Engineer: Which surface of the target does this nanobody cover?

Analyst: A patch of helices and adjoining loops on the ATP binding domain of an ABC transporter from Actinomycetes. All structures and outcomes here are computed predictions, not measurements.

Engineer: These are the sequences, numbered sequentially along each chain and not by an antibody scheme.

Target: MAALEIRDLHKHYDDFHALDGANLTVPDGSLYGLLGPNGAGKTTLMKAVTGLRHPTSGHISLFGRPYERRLLTQVGALLESPGLWTQLDAVSHLRIHARLRGVPETRIGEVLSLMNLTEVSTRKVAKYSLGMRWRLGIAIALLGRPRLVVLDEPMNGLDPVGIRDMRATLRALTAAGTTVMVSSHQLAEIAHICDHVGVLVAGRTAYEGPLPGLAVDGDLEQGFFRLLEKAGSAVR

Starting binder: QVQLVESGGGLVQPGGRLRLSCAASGFIGLALAWQWYRQSPGTERELVAAIYILLDRLDYGDSVKGRFTISRDNAKTTVYLEMNSLKPEDTATYYCSAVYRLREYWGRGTQVTVSS

Co-folded model of the target and the binder:
Amino acid sequence: MAALEIRDLHKHYDDFHALDGANLTVPDGSLYGLLGPNGAGKTTLMKAVTGLRHPTSGHISLFGRPYERRLLTQVGALLESPGLWTQLDAVSHLRIHARLRGVPETRIGEVLSLMNLTEVSTRKVAKYSLGMRWRLGIAIALLGRPRLVVLDEPMNGLDPVGIRDMRATLRALTAAGTTVMVSSHQLAEIAHICDHVGVLVAGRTAYEGPLPGLAVDGDLEQGFFRLLEKAGSAVR
Amino acid sequence: QVQLVESGGGLVQPGGRLRLSCAASGFIGLALAWQWYRQSPGTERELVAAIYILLDRLDYGDSVKGRFTISRDNAKTTVYLEMNSLKPEDTATYYCSAVYRLREYWGRGTQVTVSS
Repeated sequence: MAALEIRDLHKHYDDFHALDGANLTVPDGSLYGLLGPNGAGKTTLMKAVTGLRHPTSGHISLFGRPYERRLLTQVGALLESPGLWTQLDAVSHLRIHARLRGVPETRIGEVLSLMNLTEVSTRKVAKYSLGMRWRLGIAIALLGRPRLVVLDEPMNGLDPVGIRDMRATLRALTAAGTTVMVSSHQLAEIAHICDHVGVLVAGRTAYEGPLPGLAVDGDLEQGFFRLLEKAGSAVR
Repeated sequence: QVQLVESGGGLVQPGGRLRLSCAASGFIGLALAWQWYRQSPGTERELVAAIYILLDRLDYGDSVKGRFTISRDNAKTTVYLEMNSLKPEDTATYYCSAVYRLREYWGRGTQVTVSS
């Protein structure tokens, strides 16, 4: 069972091919890593999945059904840094978003508890660490009880404690029944937490499968770099 | 200190029933998911049942649907697994787990043996 399937997905901006034949399958309940260098098309792919960009061609399926806008109520997304109003607290953010979505107030307490923000929920976001701001952004994304959560570079800019805490957050989301797709340009981030990985290079899927299958001679890093080299050679 | 303690395991004949309990201590707020897993020697740990509070969803392993029921008490500090129509293949160590404050907690397990 797959939460997300993408087949032969293309996206062009004028002469630039941001996606040039992307294929991936995100198993239901998995923590899926979308790995690739910056500029490989990760954000474009995530925007296509979340309805922020229309693909040029190809197919997306969500929850076993062909893509349609109403399925997006079951998708939570945090693409780029959280855009938070720093003079408000977490409760105010969540209340505003809950009202806009028609979500009961009782949901606010649930997402605060999951993201471990209850005890700081009335502190202004100006006082939050970057990691706390990411957790609030994720809490907002969780208001609609999404079956799939898509996070673009959620560890970028975090210190080592923040990275550890984000890894714990991602694992907790999947343990709480959510399918999670995260992007990263760093293999080490993916290798610590993900069950499956898709590797994008130059807008094209270079590998997809279980994380150990990426390895060359038992070395994940060597496997990743070989995929980067192949893509450079193929462009010649 | 968060701890999960399973109880209620034991020896039962085929067709019998048992009720497992998982008592949590040290929870100040909501546990956002509760699961029962089981494992026989030489096999992988298998999901039996789950309450996904965050998603407002229950889930059951295919082999136990219609026979097992997961539930929780009103105080939400104890989770139960009602096991009916037990079969020899249900013999395993049963583990409780919970998701609380971004961490997954596990009990030590309780043995269930179904044998004639």

Each mutant is compared with its parent, the best design so far. Does L32M leave the target bound more firmly?

Analyst: Yes, more firmly, by prediction. In CDR1, L32 rests against target L114. Methionine keeps that contact and also reaches target A172 and A176, although binder L102 loses target N116. The longer, flexible chain probably bridges the helices better. L32M is carried forward.

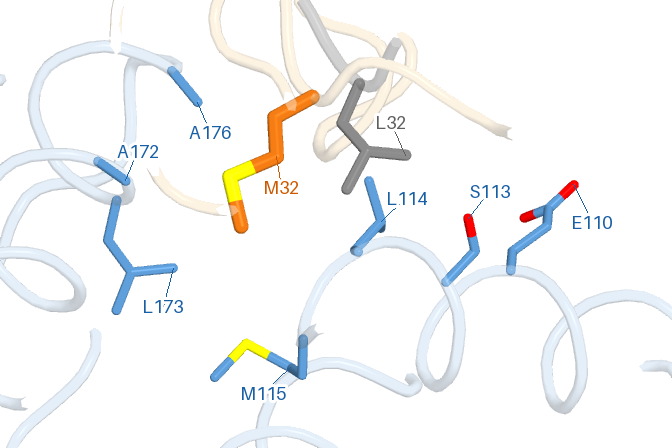
L32M near target L114, A172 and A176, with the old side chain gray, the new one orange and target residues blue. Dashes in these pictures mark polar contacts in a single prediction; the description keeps to bonds found in a majority of the models.

Engineer: Determine whether binding rises after R101V.

Analyst: No, predicted binding falls sharply. R101 in CDR3 forms a salt bridge with target E119, and with valine the binder has no reliable placement. Losing the charge pair could contribute, but there are no new contacts to establish the cause.

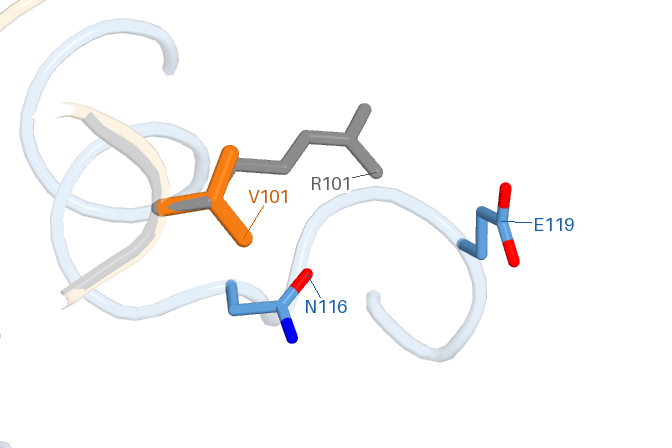
R101V with target N116 and E119.

Engineer: Would M32F outcompete the parent for the target?

Analyst: No, it is expected to lose badly. M32 lies against target L114, A172 and A176, whereas the phenylalanine mutant yields no trustworthy complex. Since leucine and methionine both fit, I infer that a rigid ring is too bulky here.

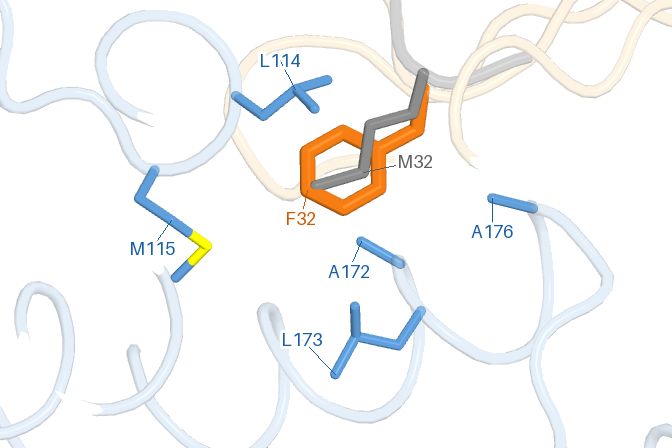
M32F among target L114, A172 and A176.

Engineer: Does Q35K weaken the interaction?

Analyst: No, the modelled interaction tightens. Both side chains at this CDR1 position hydrogen-bond to the backbone of target A175, and binder E104 loses its contact with that alanine, so the contacts alone don't explain the gain. Target A175 lies near a helix's C-terminal end, where exposed carbonyls may favor a positive charge. Q35K joins L32M in the parent.

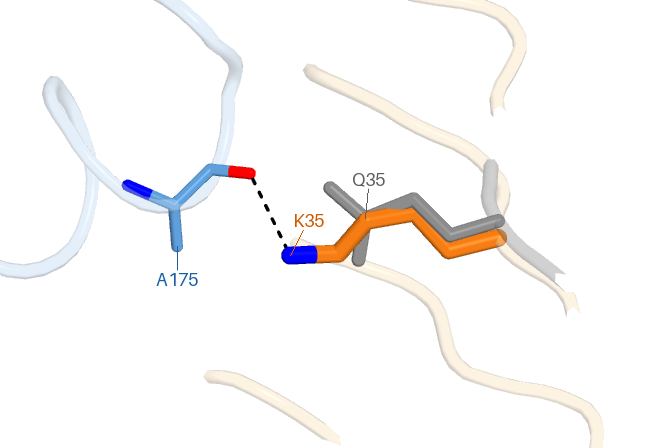
Q35K beside target A175.

Engineer: I'm curious whether R101T holds the target more firmly.

Analyst: No, about as firmly, in the prediction. In this parent R101 only grazes target N116, and threonine finds no lasting partner. Arginine thus looks dispensable here, which cautions against blaming the valine result, from an earlier parent, on the salt bridge alone. The parent keeps R101.

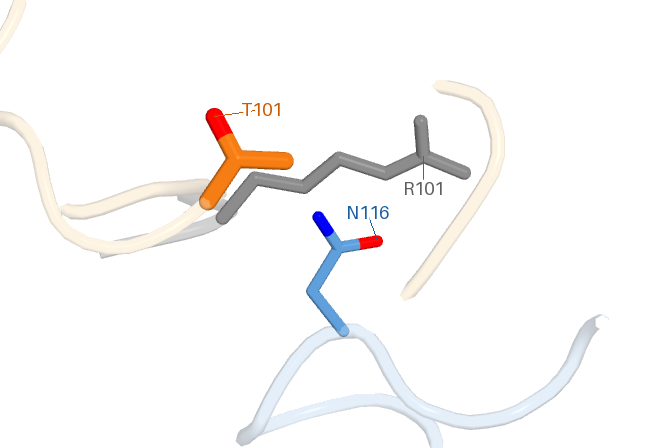
R101T beside target N116.

Engineer: Does binding rise after A33I?

Analyst: No, computed binding drops steeply. A33 in CDR1 sits against target A176, and with isoleucine no dependable binding arrangement emerges. Two alanines can approach very closely, probably leaving no room for a branched chain.

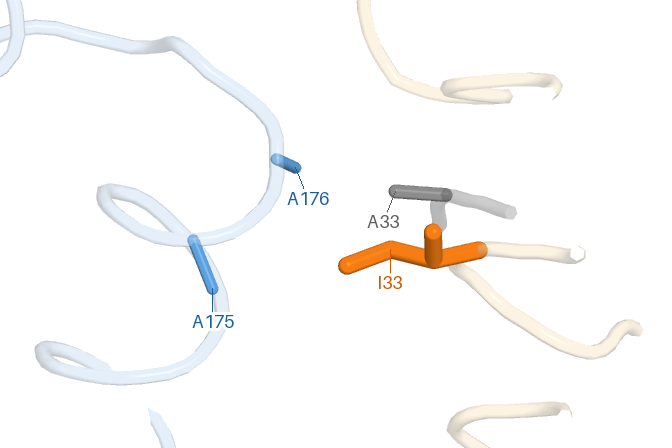
A33I with target A175 and A176.

Engineer: Would V99M beat the parent to the target?

Analyst: No, it is predicted to lose by a wide margin. V99 in CDR3 touches target A172 and A175, while methionine retains only A172. Compact valine seems to suit this shallow helix face better than a long chain does.

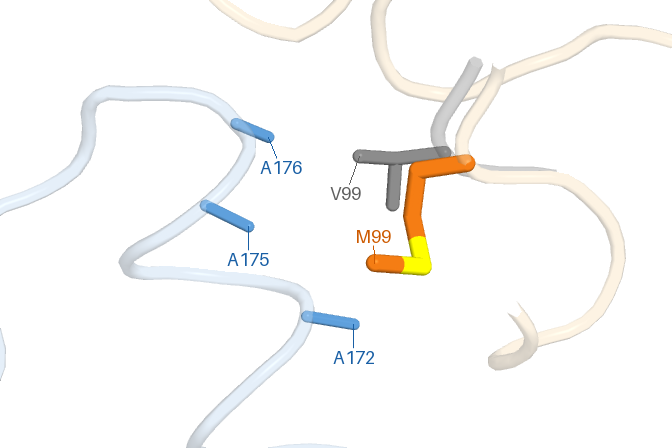
V99M against target A172, A175 and A176.

Engineer: Does L55F/V99M weaken the interaction?

Analyst: Yes, greatly, according to the prediction. In the parent, L55 in CDR2 covers target G177 and V99 meets target A172 and A175; the mutant cannot be placed with confidence. V99M already does poorly alone, so the effect of L55F remains unknown.

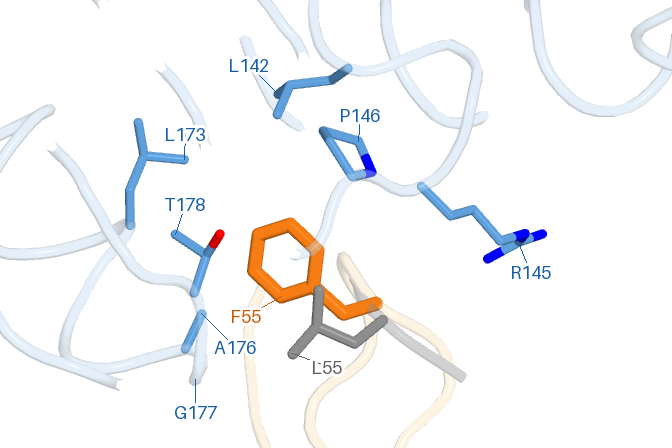
L55F near target R145, A176, G177 and T178.

Engineer: I'd like to know whether L30M/R103L gives a firmer hold.

Analyst: No, the predicted hold is less firm. In CDR1, M30 repeats leucine's contacts with target E110 and L114 and its backbone hydrogen bond to target S113. In CDR3, R103 just brushes target A172, and leucine there makes no stable contact. Binder M32 gains target L173. These contacts don't account for the decline, and neither change can be singled out.

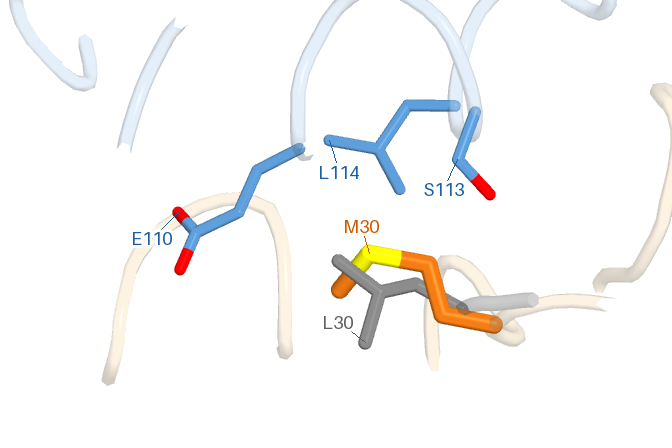
L30M with target E110, S113 and L114.

Engineer: Tell me whether binding rises with Y52T.

Analyst: No, it falls in the model. Y52 in CDR2 lies over target A176 and G177, and threonine trades that for a hydrogen bond to the A176 backbone. Binder L54 and R57 gain hydrogen bonds to target R107 and G177, respectively, and binder M32 reaches target L173. However, binder L54 and L55 lose their packing against target A176 and G177. Covering this helix end apparently matters more than the added bonds.

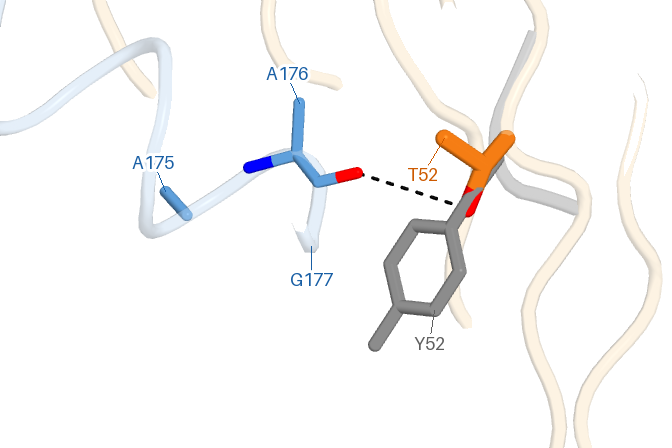
Y52T with target A175, A176 and G177.

Engineer: Would L102E outcompete the parent?

Analyst: Plausibly not; they look evenly matched in the prediction. L102 in CDR3 nestles against target M115, T169 and A172. Glutamate instead forms a salt bridge with target R135, touches target A168 and T169, and hydrogen-bonds to the latter. Binder M32 also gains target L173, and binder R101 bonds to target N116. The polar gains may just offset lost hydrophobic contact and the cost of taking a charge out of water. L102 stays.

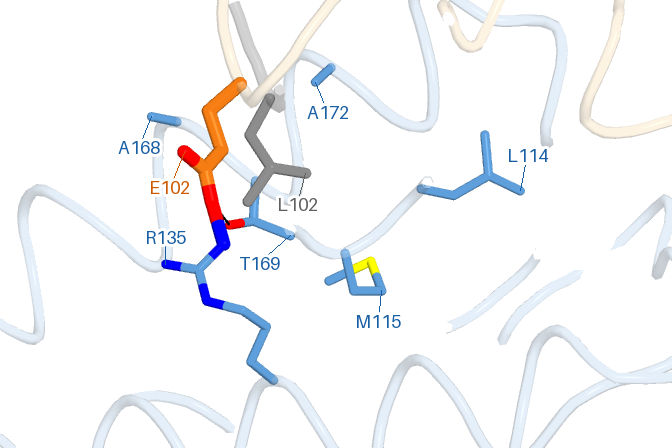
L102E among target M115, R135, A168, T169 and A172.

Engineer: Does Y52V loosen the interaction?

Analyst: Yes, the computed interaction weakens. Valine keeps tyrosine's contact with target A176 but not G177, and binder I53 loses its backbone hydrogen bond to target R145. Binder L55 now touches that arginine, and binder R57 bonds to the backbone of target G177. As with threonine, a short side chain seems to cover too little.

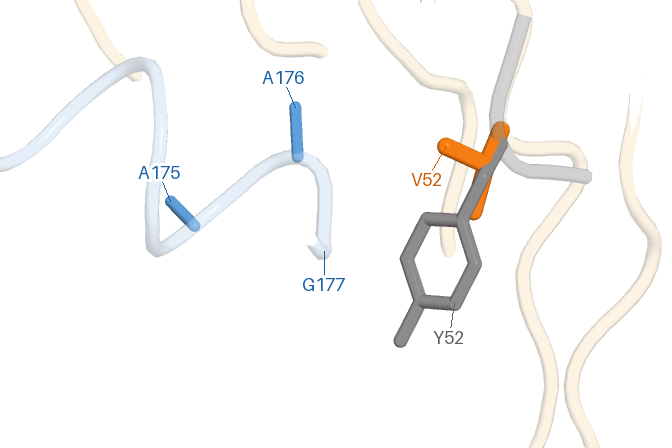
Y52V with target A175, A176 and G177.

Engineer: Is the target bound more firmly with K35E/L55M?

Analyst: No, far less firmly, by prediction. K35 hydrogen-bonds to the backbone of target A175, which glutamate hardly reaches, while M55 touches target G177 as leucine does. I suspect the charge reversal, since a carboxylate cannot donate a hydrogen bond to a carbonyl, but neither change is tested alone.

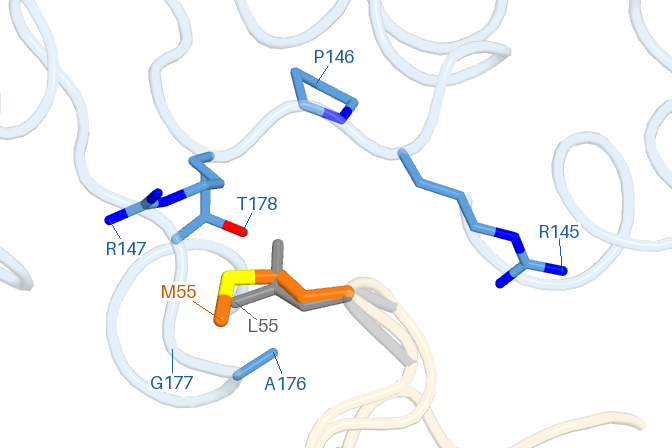
L55M near target R145, R147 and G177.

Engineer: Determine whether binding rises after Y52R/I53F.

Analyst: Yes, predicted binding rises. R52 preserves tyrosine's coverage of target A176 and G177 and adds hydrogen bonds to the backbones of target A175 and A176. Next to it in CDR2, F53 keeps isoleucine's backbone bond to target R145 and adds packing against target E110 and L114. Binder M32 gains target L173 and binder V99 gains target A176, while binder L102 loses target A172. Arginine plausibly caps the helix end as the ring covers more surface, though their contributions can't be separated. Both changes enter the parent.

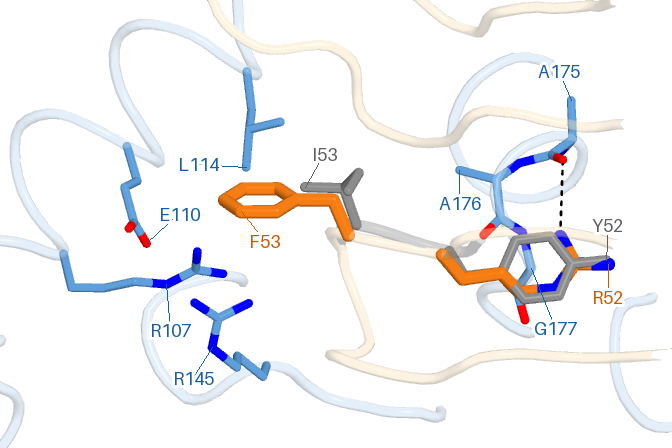
Y52R/I53F with target E110, L114, R145, A175, A176 and G177.

Engineer: Would D56Y win against this parent?

Analyst: No, it is expected to lose. D56 in CDR2 leans on target R145, and tyrosine keeps that contact and adds a hydrogen bond to it, so the contacts don't explain the loss. Perhaps a negative charge is useful beside that arginine.

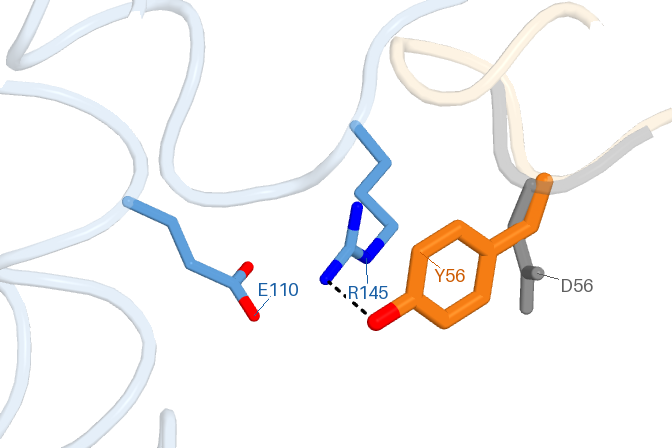
D56Y with target E110 and R145.

Engineer: Does A33E weaken the interaction?

Analyst: Yes, severely, in the prediction. Alanine's contact with target A176 gives way to a complex with no convincing arrangement. Isoleucine and glutamate differ in chemistry but are both larger than alanine, which suggests that space is the constraint.

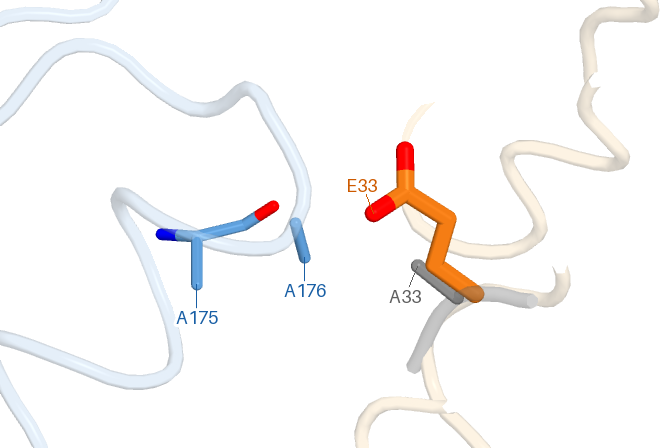
A33E with target A175 and A176.

Engineer: Which design is best overall?

Analyst: The one carrying L32M/Q35K/Y52R/I53F. It is predicted to be far better than the start, and its interface is modelled with confidence.

Final binder: QVQLVESGGGLVQPGGRLRLSCAASGFIGLAMAWKWYRQSPGTERELVAAIRFLLDRLDYGDSVKGRFTISRDNAKTTVYLEMNSLKPEDTATYYCSAVYRLREYWGRGTQVTVSS

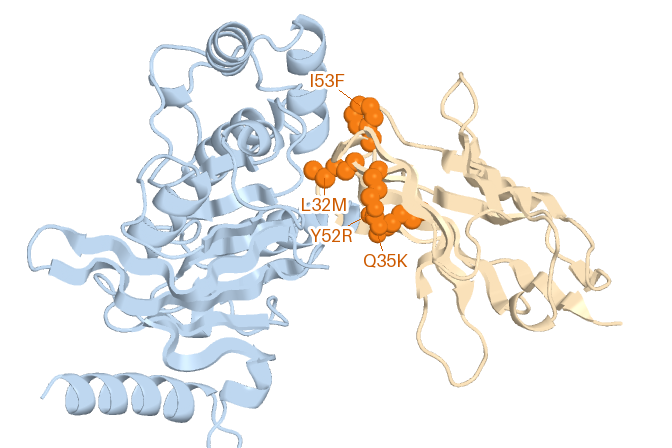
The whole final complex, with the target pale blue, the binder pale orange and side chains that differ from the start as orange spheres.

Engineer: So what does this target want from a binder?

Analyst: The predictions favor closely fitted hydrophobic side chains over target L114, A172 and A176: on the binder, flexible methionine at 32, tiny alanine at 33 and compact valine at 99. At the helix end around target A175 and A176, they favor long, positive hydrogen-bond donors, namely binder K35 and R52. The support for R52 is shared with binder F53, whose ring lies against target E110 and L114. Backbone hydrogen bonds from binder positions 30 and 53 reach target S113 and R145.

They disfavor a ring at binder position 32, larger residues at 33, methionine at 99, short side chains at 52, tyrosine at 56 and probably a negative charge at 35. Binder position 102 accepts leucine or glutamate, and 101 tolerates threonine, though valine fares badly in an earlier parent. Extra hydrogen bonds alone are no guarantee: the predictions favor adding them while keeping the helix end covered.